# Designing a minibinder against a DUF3168 domain

The target is a DUF3168 domain-containing protein, and the sequence used here may represent just one domain of it.

Target sequence: MGKVNVSDVYACIHSTLRQDPEIFAMLGLAADVSPEDLATKIQKRKKPQDFVQHNLPLITFYKNPGARGENYLEYRFIVDFDIYTQDDVELAVNIADRICQIFDDHYFWMPKGSVLKGEYVTGAEDDIDLENTYKYFTQICFTIGIDEYKEVF

The binding site is built mainly from strands and loops, with a small contribution from helices, and it mixes aromatic, aliphatic and charged side chains. The binder is a 64-residue protein with three helices.

Starting binder: MILTAEEFLEDLAERIAKKFGLSEEEKEELAKRAMAVFDEVKDNGESLAVIALIYEYKRKLAKR

All complexes here are computer models, so every binding outcome is a prediction rather than a measurement. Each mutant is made from, and compared with, the current lead, which at first is the starting binder. Mutations always refer to the binder.

## G45N

G45 lies in the loop before helix 3 and has no steady contact with the target. With asparagine here, predicted binding is essentially unchanged. N45 only grazes the target's N71 and E74, probably too lightly to matter, and glycine stays.

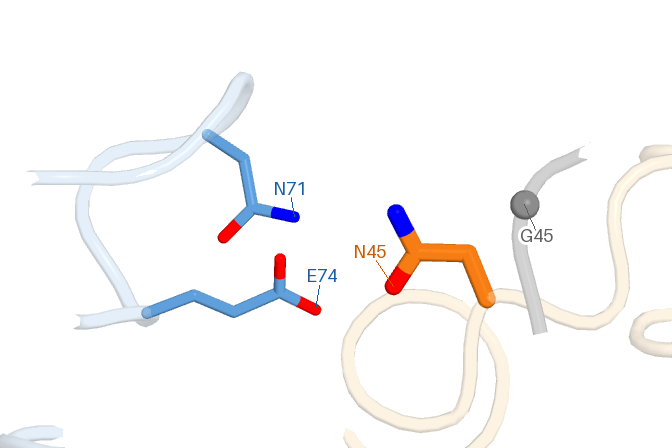
G45N beside N71 and E74, with the old side chain in gray, the new one in orange and target residues in blue. Here and below, any dashes link polar atoms that lie close in one sampled model; the text counts only contacts that most of the models share.

## L12R + R15K

L12 and R15, on helix 1, both pack against the target's W109 and F153. The mutant comes out far behind in the prediction and is dropped. No reliable pose emerges, so its contacts cannot be read. Placing a charge where leucine meets aromatic rings is plausibly costly, as is losing arginine's flat guanidinium group, but the two effects cannot be separated.

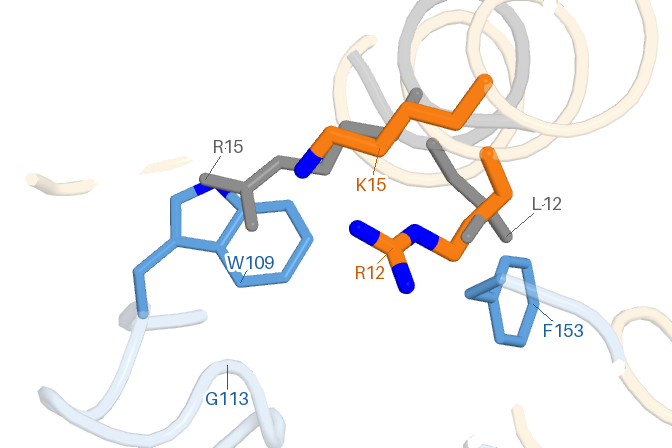
L12R + R15K with the target's W109, G113 and F153.

## L12M

Methionine now replaces the leucine lying against the target's W109 and F153. Predicted binding stays about level. M12 reaches the same rings, suggesting that another flexible, nonpolar side chain can do the job. The current lead keeps leucine.

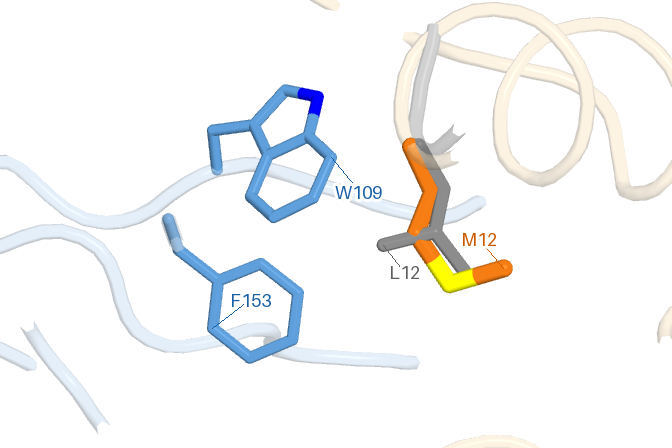
L12M next to the target's W109 and F153.

## K32R

K32, on helix 2, makes no lasting target contact. Arginine leaves predicted binding much as it was. It keeps the positive charge and also stays clear of the target, so little changes, and it is not adopted.

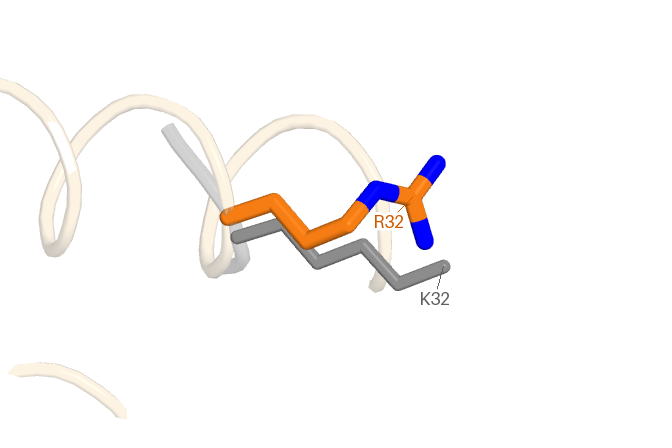
K32R, with no target residue near enough to be drawn.

## R15A

This mutation trims R15, which rests on the target's W109 and F153, to a methyl group. Predicted binding is reduced, and the model no longer settles on a dependable pose. The likely loss is the long side chain that covers the aromatic surface. Arginine stays.

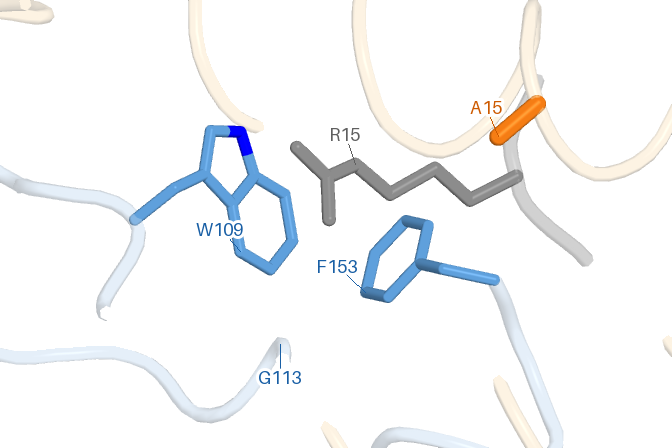
R15A with the target's W109, G113 and F153.

## I2P + S47L

I2, in the N-terminal loop, packs against the target's T16, H106 and F108. S47, on helix 3, touches and hydrogen-bonds to the target's E74. Together these mutations are predicted to boost binding, and the mutant becomes the current lead.

P2 keeps isoleucine's partners. L47 gives up serine's hydrogen bond but packs against the target's E74, Y107, V115, T143 and Y149, with a backbone hydrogen bond to Y149. Filling this largely nonpolar patch is an attractive explanation, although proline may also help by stiffening the loop.

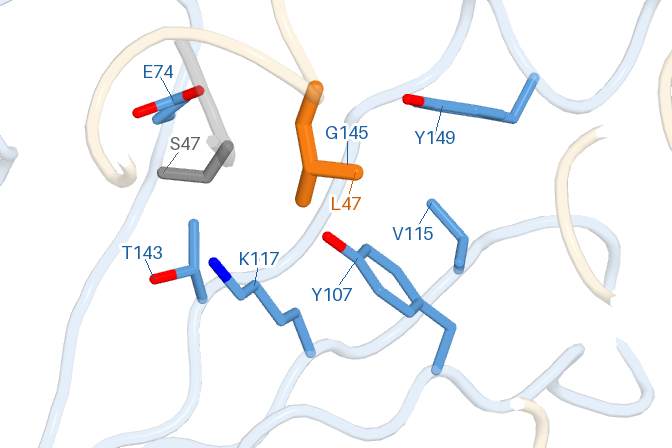
S47L among the target's E74, Y107, V115, K117, T143, G145 and Y149.

## F8L

F8, on helix 1, sits against the target's Y107, W109 and V115. Leucine is predicted to diminish binding and is set aside. L8 touches the same residues, but the binder's L47 loses its contact with the target's T143 and its hydrogen bond to Y149. A smaller side chain probably fills this aromatic corner less well, unsettling the packing nearby.

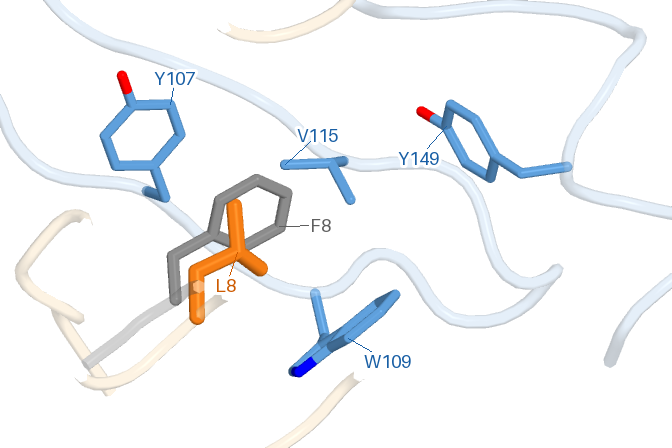
F8L with the target's Y107, W109, V115 and Y149.

## N44K

N44, in the loop before helix 3, brushes the target's E70, N71, E74 and R76. Lysine makes no appreciable difference to predicted binding. K44 gains a backbone hydrogen bond to the target's N71 but forms no salt bridge with the nearby glutamates, which may be why the charge adds nothing. Asparagine remains.

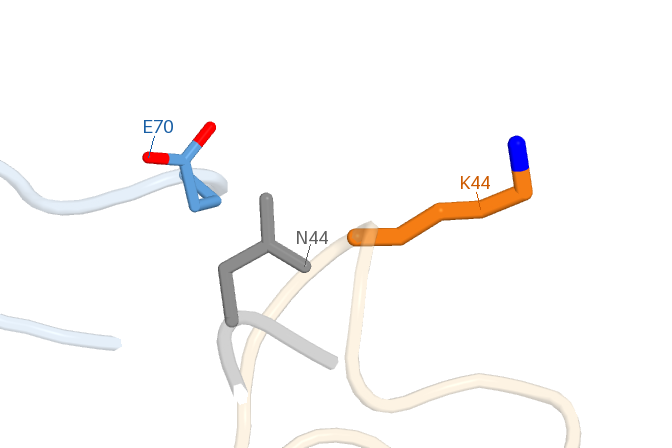
N44K near the target's E70, with the old binder laid onto the new pose.

## R15L + E46Y + Y55K

R15 now packs against the target's W109 and V152. On helix 3, E46 hydrogen-bonds to the target's Y107 and forms a salt bridge with K117, while Y55 packs against and hydrogen-bonds to the target's E148. The triple mutant comes out behind in the prediction and is discarded.

L15 lies on the target's W109 and F153. Y46 packs against the target's Y107 and K117 but loses both polar interactions, and K55 has no steady contact despite the acidic loop nearby. Any of the three mutations could contribute to the decline.

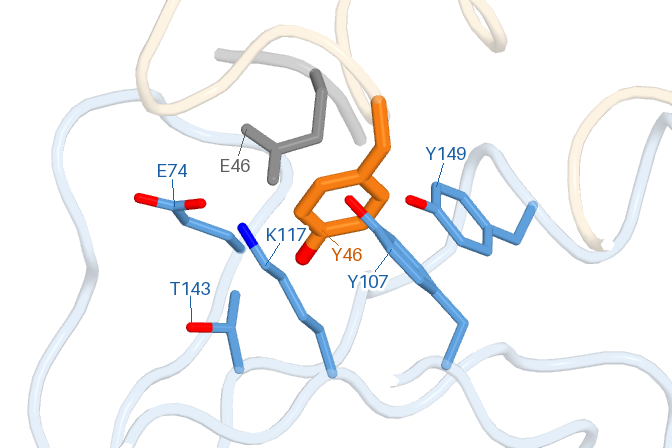
E46Y with the target's E74, Y107, K117, T143 and Y149.

## G45N in the P2 and L47 background

In the current lead, G45 lightly touches the target's E74. Predicted binding is again unchanged by asparagine. N45 finds no steady partner, consistent with a peripheral position, and glycine is retained.

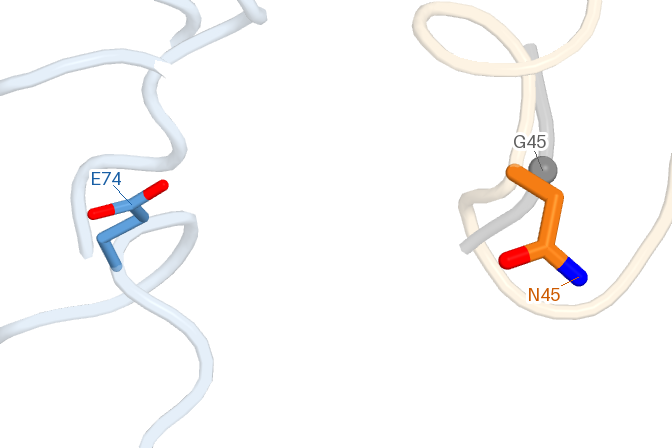
G45N near the target's E74.

## F8I

Isoleucine replaces the phenylalanine that meets the target's Y107, W109 and V115. Predicted binding is reduced, so F8 stays. I8 keeps those neighbors, but the pose shifts: the binder's F38 leaves the target's Y107, and L47 loses its hydrogen bond to the target's Y149. Both aliphatic replacements fall short, which suggests that the ring's size or flatness matters beyond its hydrophobicity.

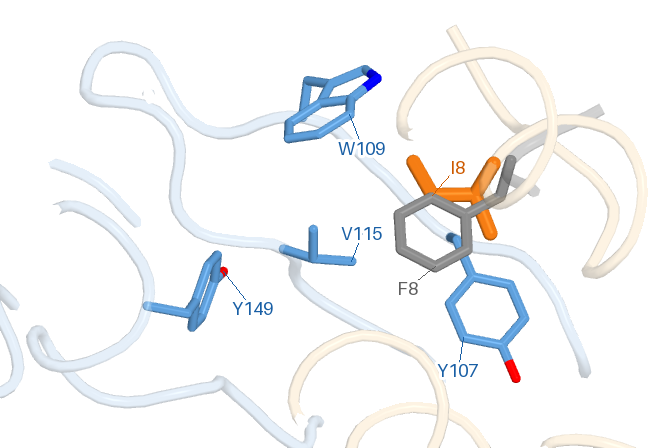
F8I with the target's Y107, W109, V115 and Y149.

## D11S + V41N + L48A

D11, on helix 1, hydrogen-bonds to the target's W109, while V41, on helix 2, has no steady target contact. L48, on helix 3, packs against the target's L73 and makes a backbone hydrogen bond to E74. Predicted binding is greatly improved, and all three mutations enter the current lead.

S11 keeps the hydrogen bond and also packs against the target's W109, while N41 stays off the interface. A48 preserves the backbone bond and nestles against the target's N71, L73 and E74. Elsewhere, the binder's K42 gains a salt bridge with the target's D105, though binder D43 and E46 approach like charges. Alanine may let helix 3 seat more snugly, and serine removes a charge beside tryptophan, but no mutant tests these separately.

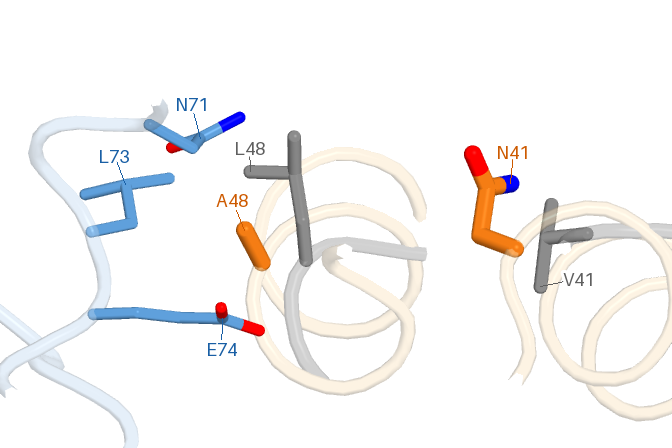
L48A and V41N with the target's N71, L73 and E74.

## L12M + F20H

On helix 1, L12 packs against the target's W109, and F20 just skims the target's E151. The pair comes out about even in the prediction and is not kept. M12 reaches both W109 and F153 on the target, while H20 has no steady contact. This fits the earlier tolerance of methionine and suggests that position 20 contributes little.

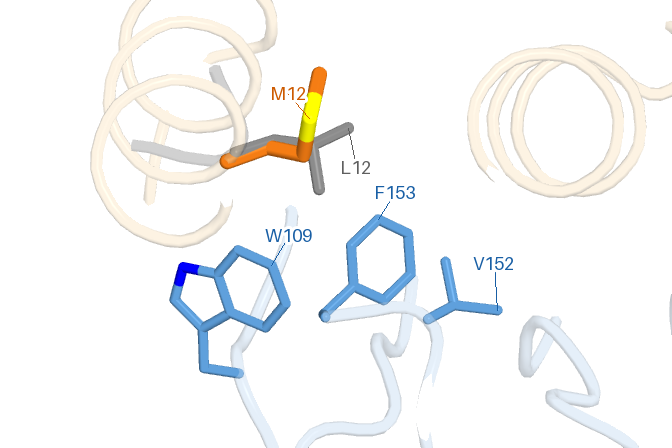
L12M with the target's W109, V152 and F153.

## L3V + I54A

L3, in the N-terminal loop, forms a backbone-to-backbone hydrogen bond with the target's Y107. I54, on helix 3, packs against the target's V152. These mutations are predicted to diminish binding, and neither is carried forward.

V3 keeps the hydrogen bond and adds packing with the target's Y107, and A54 still touches the target's V152, so the contacts offer no clear explanation. Alanine may bury too little surface, but valine could also be responsible.

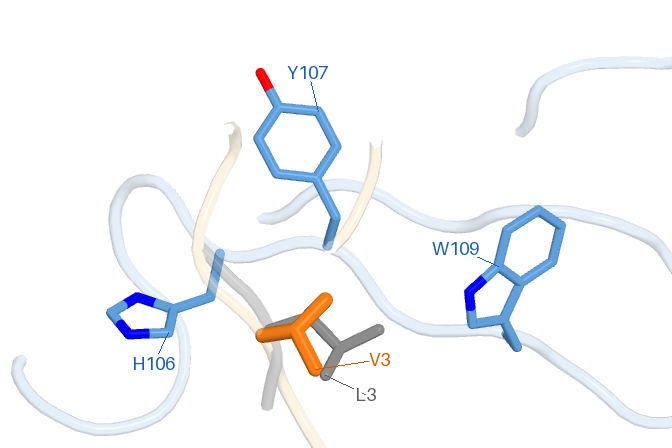
L3V beside the target's H106, Y107 and W109.

## I16F + F38Y

I16, on helix 1, packs against the target's V152, and F38, on helix 2, against the target's Y107. The mutant falls behind in the prediction and is left aside.

F16 has no steady target contact, Y38 only skims the target's D105 and Y107, and the salt bridge from binder K42 to target D105 disappears. Both side chains grow yet make less contact, so either may fit its space poorly.

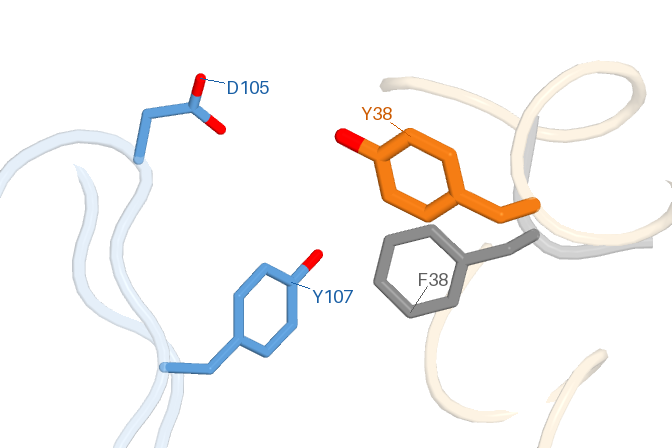
F38Y near the target's D105 and Y107.

## I54L

Leucine replaces the isoleucine resting on the target's V152. Predicted binding is improved, making this mutant the current lead. L54 keeps the same partner, while the binder's Y55 gains packing with the target's L73 and L47 loses packing with the target's E74. Leucine suits helices better than β-branched isoleucine does, and its shape may subtly reseat helix 3, though the contacts alone do not settle the cause.

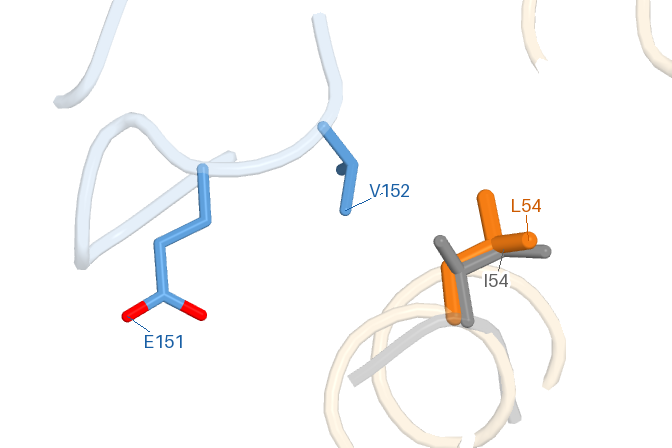
I54L with the target's E151 and V152.

## The resulting design

The best design carries I2P + D11S + V41N + S47L + L48A + I54L. It comes out far ahead of the starting binder in the prediction, with a confidently modeled interface.

Final binder: MPLTAEEFLESLAERIAKKFGLSEEEKEELAKRAMAVFDENKDNGELAAVIALLYEYKRKLAKR

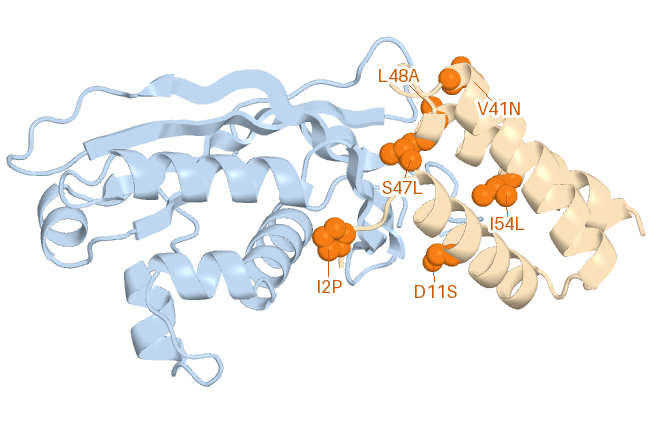
The final complex, with the target in pale blue, the binder in pale orange and side chains that differ from the start as orange spheres.

## What this target wants from a binder

The predictions favor good coverage of the target's Y107, W109 and V115. On the binder, that means phenylalanine at 8, leucine or methionine at 12 and a long side chain such as arginine at 15. The best design adds a hydrogen-bonding serine at 11, and its N-terminal loop is held by P2 packing and the backbone bond from L3 to the target's Y107.

On helix 3, the favored combination is leucine at 47 against the target's Y107, V115 and T143, small alanine at 48 against the target's N71, L73 and E74, and leucine at 54 against the target's V152. Of these, only L54 is tested alone. Binder I51 and Y55 pack against the target's L73 and C-terminal region, while K42 and E46 form salt bridges with the target's D105 and K117, respectively.

The predictions argue against replacing F8 with leucine or isoleucine and against cutting R15 to alanine. With less certainty, since these mutations come in groups, they also disfavor a charge at 12, larger side chains at 16 and 38, alanine at 54 and giving up E46 or Y55. The substitutions tried at 32, 44 and 45 offer no predicted gain.